User: Which surface does this 80-residue minibinder cover on its target, a peptidase A2 domain-containing protein from Phellinidium pouzarii?

Target: MRIPVQVKVYGQTVLSNALIDSGAEGKFIDSKFVTKHRIPVRKLVKPIPVHNVDGTPNQNGTITHYTLRPLLFGNKLTMAFLLVTSLGKEDIILGLPWLKQRNPLINWKEGTISIR

Starting binder: MKRTVKSTLGGLEVTIEPTYPYPIGSLIIFNSRVFVDENGKETEIDMDIVVDPDVPLGNILDILSDDEKEEFKEAVKAKQ

Modelled complex:
Amino acid sequence: MRIPVQVKVYGQTVLSNALIDSGAEGKFIDSKFVTKHRIPVRKLVKPIPVHNVDGTPNQNGTITHYTLRPLLFGNKLTMAFLLVTSLGKEDIILGLPWLKQRNPLINWKEGTISIR
Amino acid sequence: MKRTVKSTLGGLEVTIEPTYPYPIGSLIIFNSRVFVDENGKETEIDMDIVVDPDVPLGNILDILSDDEKEEFKEAVKAKQ
């Protein structure tokens, strides 16, 4: 399930979509998307290990950079901590911490999400 | 930080109410509500506050980069 998101970068707006994934432990932004849109990033003091769903280390190794970006979902603005890693086809993944924070209304039958 | 923490961010006086902490790596991320008071008008921003417990910090908000401070100020203006 994906929702539209606007990413603010130096006063500019980048239109994208975020995958909602309750199996993800954090909030993530794709490294290629970051490079394409010249999104500023900062280096983590300590790299963060990445694990697959089964608990094994991910072949991509560790996460070394993050970005703190305003994200806009409709009219709801959040300055979000996003870990930079390879996400395949996705631009942004919002995991369980985002779900707990937003506690959105989800209509599983219709496939819709309403941000409160 | 359930208690309101008064600080400054980008020259603005703010009160921070942490709502949900979560660990990731060695960091603790606080999904927080940040209240900005400008001349009696309060603006609320949802914001992640990043804490590294292994790094000595004076004030969490004072460690934001210049870019992050500018984005915060723009977010406040957008909510007004």

Expert: It covers a strand surface around the target's Met79 and Phe81, bordered by basic residues such as Lys27, Arg42, Arg69 and Arg102. A binder strand pairs with the target's backbone at Met79, while the binder's helix lies over the target's Pro70 and Leu77. All structures and effects on binding here are computational judgments from a prediction of the interface, not measurements. Each design is compared with the baseline, the best design so far.

User: What happens when the binder takes Leu27→Phe, Asp48→Glu and Glu71→His?

Expert: The design ranks far worse, and no reliable complex emerges. In the baseline, the binder's Asp48 forms a salt bridge with the target's Lys27, its Glu71 forms one with Arg69, and its Leu27 grazes Leu44 and Phe81. Altered charge pairing or added bulk could be responsible.

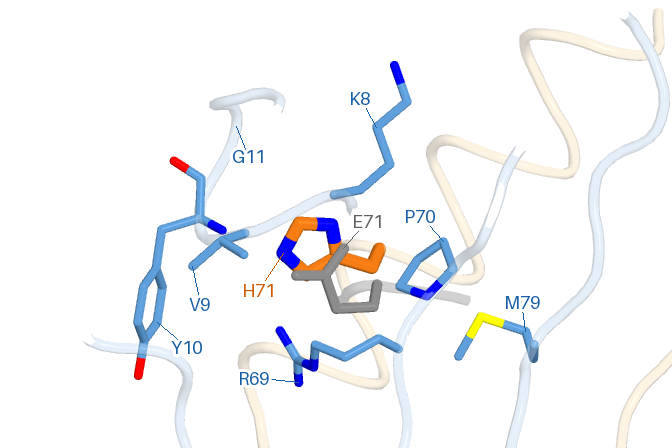
Glu71→His near the target's Tyr10, Arg69 and Pro70, with the old side chain gray, the new one orange and target residues blue. The close-ups each come from a single predicted structure, whose polar contacts are dashed; some don't hold up in repeat predictions, and the text doesn't count them.

User: And Asp46→Leu, in the pairing strand?

Expert: It is predicted to bind worse. Leucine keeps the backbone hydrogen bond to the target's Met79 and adds one to Leu77, but it merely rests against Arg102, where aspartate made a salt bridge. This suggests that the position benefits from a negative charge.

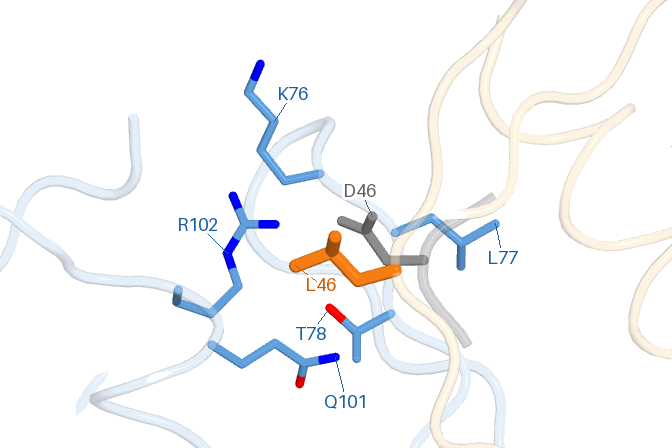
Asp46→Leu beside the target's Thr78, Gln101 and Arg102.

User: How does Gly25→Asp, in a loop, fare?

Expert: It is far inferior by the score, with no dependable placement on the target. The binder's Gly25 only brushes the target's Ile48, so contacts explain little. The loop may need glycine's small size or its unusual backbone freedom.

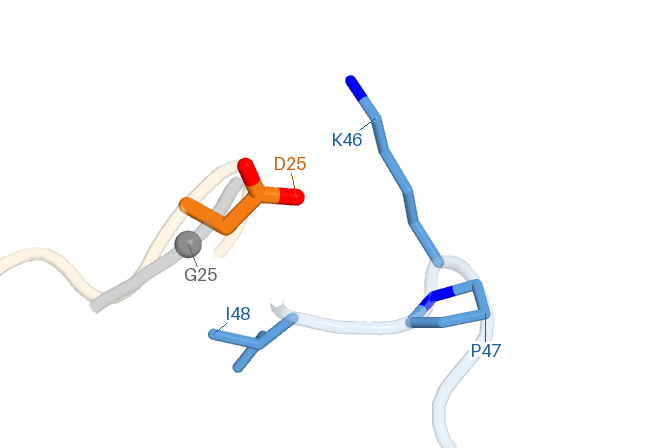
Gly25→Asp near the target's Lys46, Pro47 and Ile48.

User: What about Asp52→Glu with Glu68→Arg?

Expert: Expect a much weaker binder, whose position is uncertain. The binder's Asp52 has no consistent partner, but its Glu68 forms a salt bridge with the target's Arg42. Facing arginine with arginine is the likelier problem, though neither mutation is isolated.

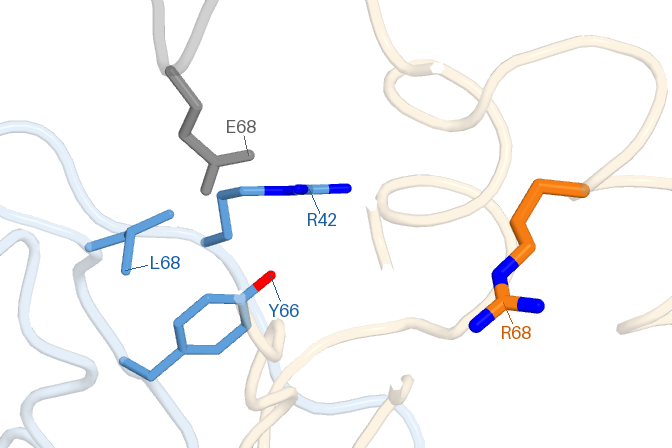
Glu68→Arg, laid onto the baseline's pose, near the target's Arg42 and Leu68.

User: What does Lys79→Leu do in the helix?

Expert: It ranks about the same, so the baseline stands. Leucine reaches the target's Asn75 and Leu77, where lysine had no lasting contact. Elsewhere, contacts come and go, including a lost salt bridge from the binder's Asp67 to the target's Arg69, and the changes may offset each other.

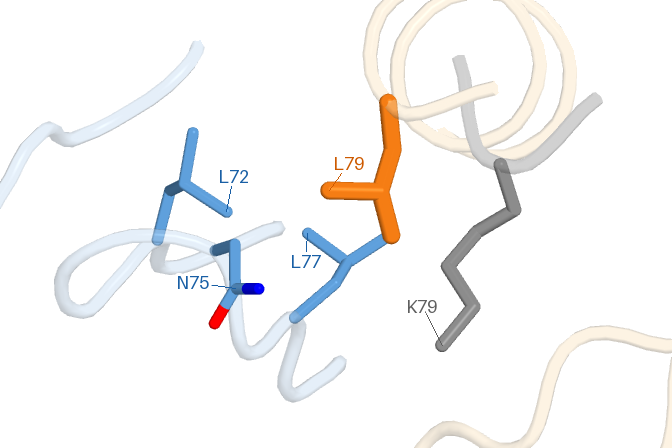
Lys79→Leu near the target's Leu72, Asn75 and Leu77.

User: And Ala75→Val, a turn earlier?

Expert: This design is predicted to bind better and becomes the baseline. Alanine touches only the target's Leu77, whereas valine also reaches Pro70 and Met79. Its branched side chain probably fills this hydrophobic patch more completely, even though the binder's Phe72 loses contact with Met79.

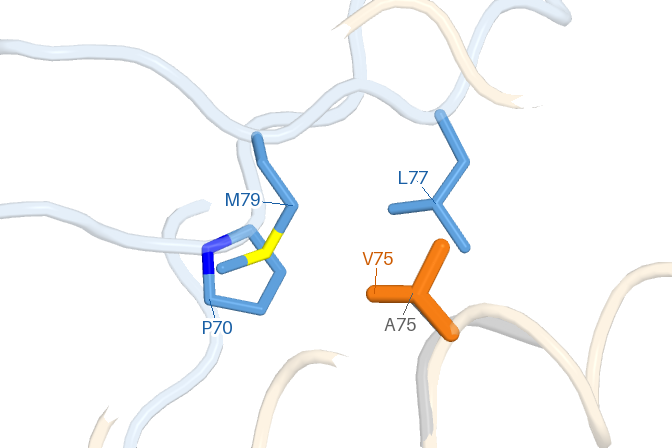
Ala75→Val among the target's Pro70, Leu77 and Met79.

User: How do Ile24→Thr and Ile45→Leu do together?

Expert: They rank far worse, leaving the binding arrangement unresolved. The binder's Ile24 lies against the target's Ile48 and Leu83, while its Ile45 scarcely meets Met79. Smaller, polar threonine may suit that hydrophobic surface poorly, but leucine could also disturb the pairing strand.

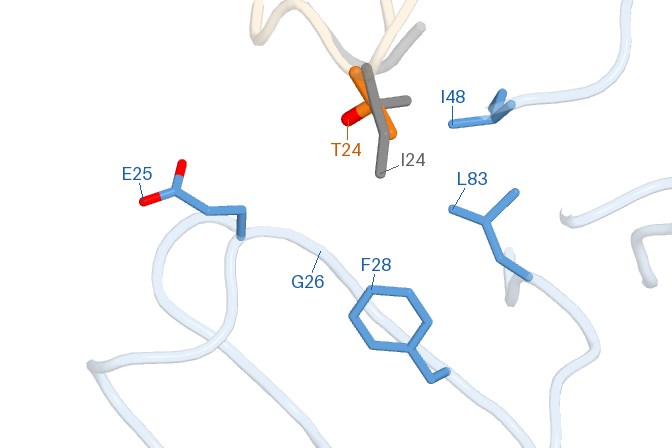
Ile24→Thr near the target's Phe28, Ile48 and Leu83.

User: What comes of Gly25→Val, Leu27→Trp and Glu68→His?

Expert: The design is expected to be a far weaker binder, and no trustworthy complex forms. It replaces the loop glycine, adds bulk near the target's Leu44 and Phe81, and removes the acid facing Arg42. Any of these could be enough.

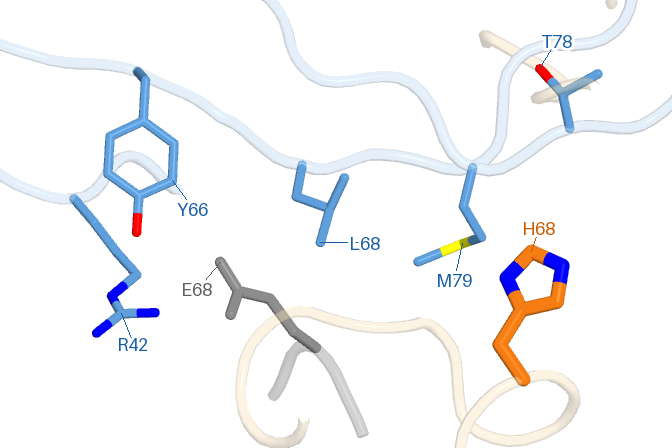
Glu68→His, laid onto the baseline's pose, near the target's Arg42, Tyr66 and Leu68.

User: And Asp67→Lys with Val75→Trp?

Expert: The pair is inferior by the score. Lysine still touches the target's Tyr10, but loses aspartate's hydrogen bond to it and the salt bridge to Arg69. Tryptophan meets only the target's Leu77, giving up Pro70 and Met79, perhaps because it is too large to settle between them. Either loss could contribute.

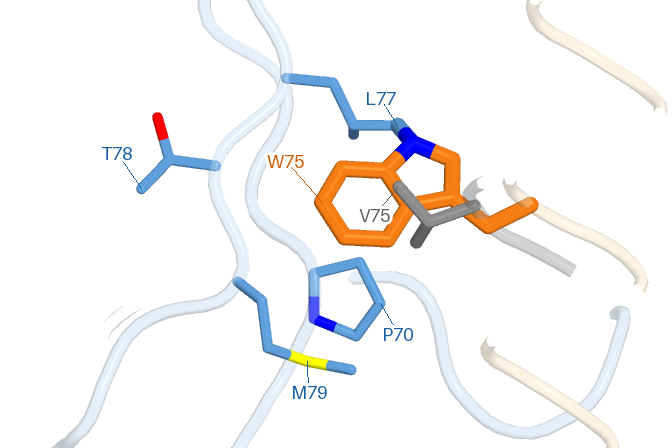
Val75→Trp near the target's Pro70, Leu77 and Met79.

User: What about Asp48→Asn and Glu71→Gly?

Expert: Predicted binding is far worse, and the binder has no well-defined position. The mutations remove the charges paired with the target's Lys27 and Arg69, and glycine tends to destabilize a helix. These effects cannot be separated here.

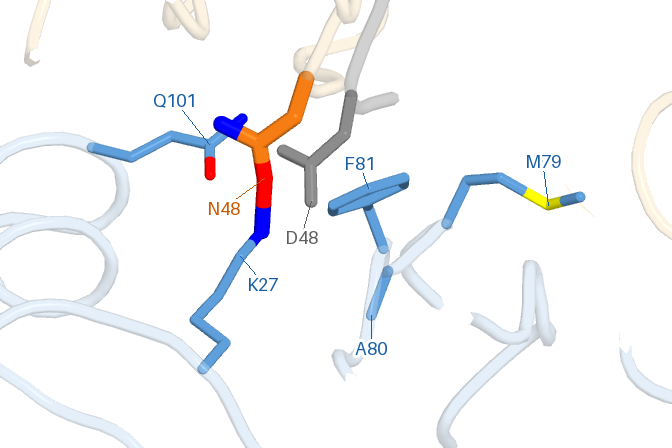
Asp48→Asn near the target's Lys27, Met79 and Phe81.

User: How does Ser26→Gly compare?

Expert: It is level by the score and is not kept. Both residues only skim the target, but the binder's neighboring Gly25 now makes backbone hydrogen bonds to the target's Val45 and Lys46. Losses elsewhere, including the salt bridge from the binder's Asp54 to the target's Lys46, may cancel that gain.

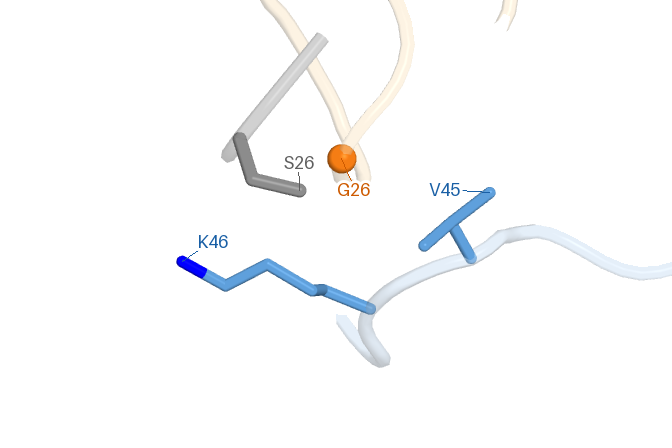
Ser26→Gly beside the target's Val45 and Lys46.

User: And Gly25→Trp with Glu68→Leu?

Expert: That design ranks far worse, without a credible bound arrangement. Tryptophan is a large addition to a loop that may need glycine. Leucine might preserve contact with the target's Leu68, but cannot replace glutamate's salt bridge to Arg42.

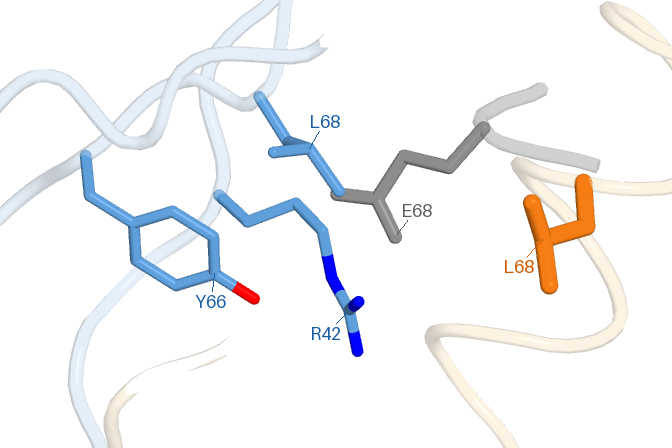
Glu68→Leu, laid onto the baseline's pose, near the target's Arg42 and Leu68.

User: What does Asp67→Phe do alone?

Expert: It is expected to make a much weaker binder, with no reliable placement. Aspartate hydrogen-bonds to the target's Tyr10 and pairs with Arg69, and phenylalanine can do neither. Since Lys79→Leu loses that salt bridge without a net cost, the ring's bulk or the missing polarity probably matters too.

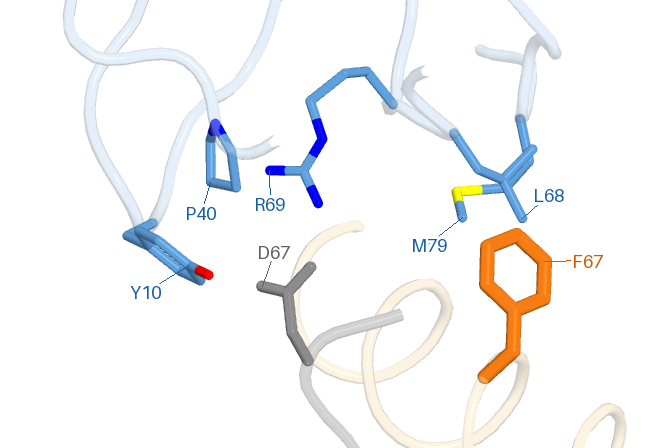
Asp67→Phe, laid onto the baseline's pose, near the target's Tyr10, Pro40 and Arg69.

User: How about Tyr22→Pro, Ser26→Leu and Ile29→Val?

Expert: Together they are far inferior by the score, and the complex is uncertain. The binder's Tyr22 rests on the target's Pro97, and its Ile29 on Phe81. Proline could disrupt the strand, valine could cover Phe81 less well, and leucine could crowd the loop near the target's Lys46.

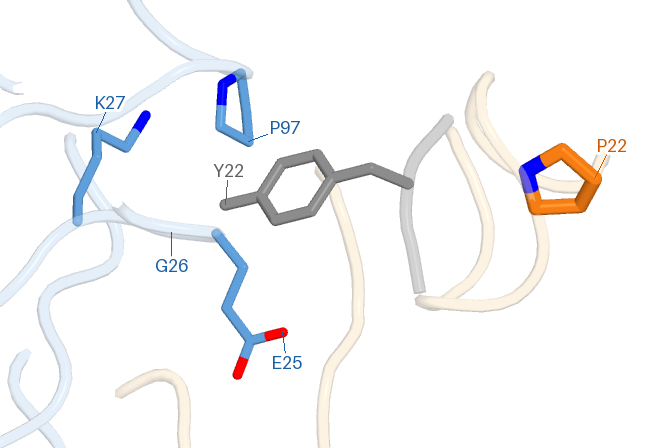
Tyr22→Pro, laid onto the baseline's pose, near the target's Lys27 and Pro97.

User: And Ser32→Tyr, Asp52→Phe and Ser65→Gln?

Expert: The design is predicted to bind far worse. Tyrosine loses serine's faint contact with the target's Gln101, phenylalanine gains one with Val45, and glutamine stays against Arg42. The binder's Ile63 loses its backbone hydrogen bond to Arg42, but these shifts do not clearly explain so large a drop.

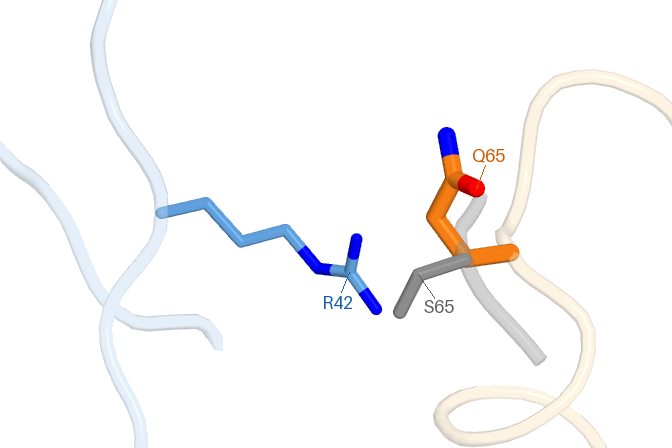
Ser65→Gln beside the target's Arg42.

User: What happens with Ile24→Phe, Ser32→Asn and Val50→Phe?

Expert: This combination ranks far worse and yields no convincing complex. The binder's Ile24 and Val50 already meet the target's Leu83 and Phe81, respectively, so aromatic rings may overfill those sites. The part played by asparagine, near the target's Gln101, is unknown.

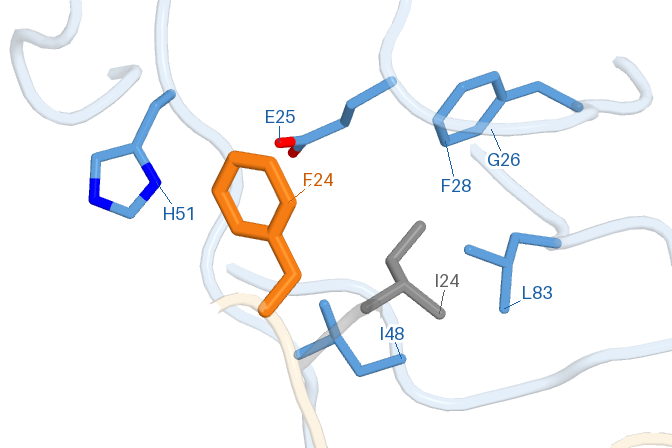
Ile24→Phe, laid onto the baseline's pose, near the target's Phe28, Ile48 and Leu83.

User: And Asn31→Arg with Lys79→Ile?

Expert: The pair is expected to give a weaker binder. Arginine keeps asparagine's contact with the target's Gln101, but brings positive charge near Lys27, which may be unfavorable. Isoleucine touches the target's Leu72 and Leu77, but loses the hydrogen bond that lysine makes to Leu77's backbone in the current baseline. Neither effect is isolated.

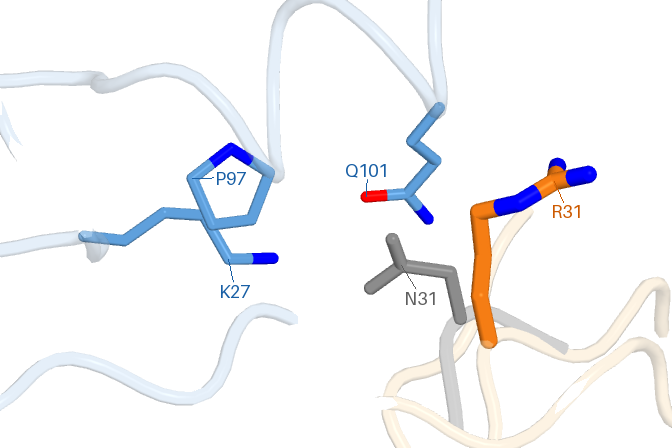
Asn31→Arg near the target's Lys27, Pro97 and Gln101.

User: What about Asn31→Gln with Glu71→Ala?

Expert: This design is superior by the score and becomes the baseline. Glutamine reaches farther than asparagine, adding hydrogen bonds to the target's Lys27 and the backbone of Pro97. Alanine gives up glutamate's bonds to the target's Arg69 and Tyr10, and sits against Pro70 and Met79.

Either mutation could drive the gain, but the binder's Glu71 is dispensable in this setting. That casts more suspicion on the Asp48 mutations in the earlier designs that changed both acids.

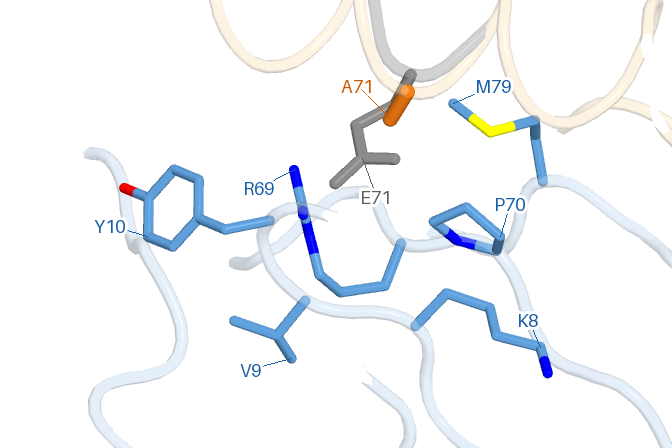
Glu71→Ala near the target's Arg69, Pro70 and Met79.

User: And Tyr22→Met, Ser26→Gly and Asp46→Glu?

Expert: The design ranks better, and all three mutations are carried forward. Glutamate keeps the salt bridges that aspartate makes in the baseline to the target's Lys76 and Arg102, along with the backbone pairing at Met79. Methionine touches the target's Pro97 more lightly than tyrosine, and the binder's Gln31 loses its bond to Lys27.

The binder's Gly25 again bonds to the backbone of the target's Val45 and Lys46. Because Ser26→Gly alone makes no net difference on the earlier baseline, the gain may come from the other mutations or the combination.

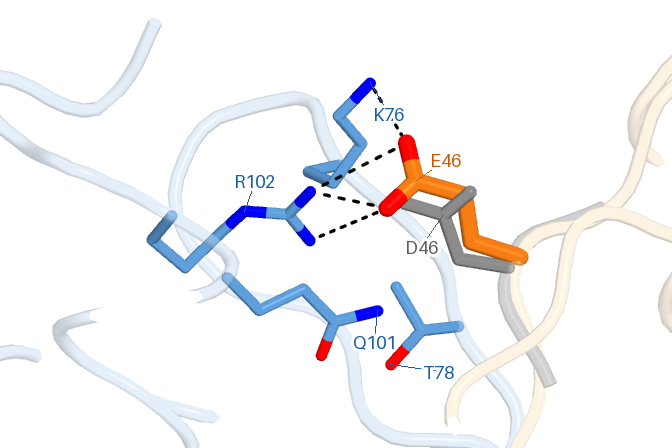
Asp46→Glu near the target's Lys76, Thr78 and Arg102.

User: Which design is best overall?

Expert: That last one, carrying Tyr22→Met, Ser26→Gly, Asn31→Gln, Asp46→Glu, Glu71→Ala and Ala75→Val. It is predicted to bind far better than the start, with a confidently modelled interface.

Final binder: MKRTVKSTLGGLEVTIEPTYPMPIGGLIIFQSRVFVDENGKETEIEMDIVVDPDVPLGNILDILSDDEKEAFKEVVKAKQ

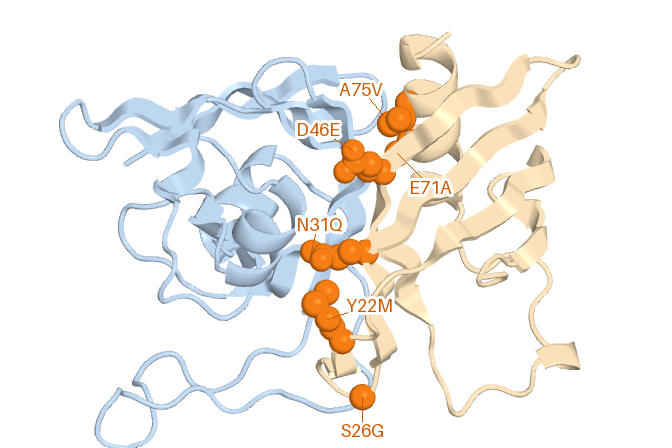
The final complex, with the target pale blue, the binder pale orange and side chains that differ from the start as orange spheres.

User: So what does this target want from a binder?

Expert: The predictions favor a strand paired with the target's backbone at Met79 and Phe81, with acids facing the basic rim. Binder position 46 takes Asp or Glu toward the target's Lys76 and Arg102, while the binder's Asp48 meets Lys27, its Asp67 meets Arg69 and its Glu68 meets Arg42. The evidence is most direct at positions 46 and 67, which are each mutated alone.

They also favor modest hydrophobic side chains. The binder's Ile24, Leu27, Ile29 and Val50 cover the surface around the target's Phe81, and its Ala71 and Val75 fit the patch formed by Pro70, Leu77 and Met79. Glycines at binder positions 25 and 26 suit a close backbone approach to the target's Val45 and Lys46, and the binder's Gln31 supplies neutral hydrogen bonding near Pro97 and Gln101.

The predictions argue against replacing the binder's Gly25 or removing or reversing the charges of those retained acids. They also discourage large aromatic rings at binder positions 24, 27, 50 and 75, although that evidence comes only from combined mutations.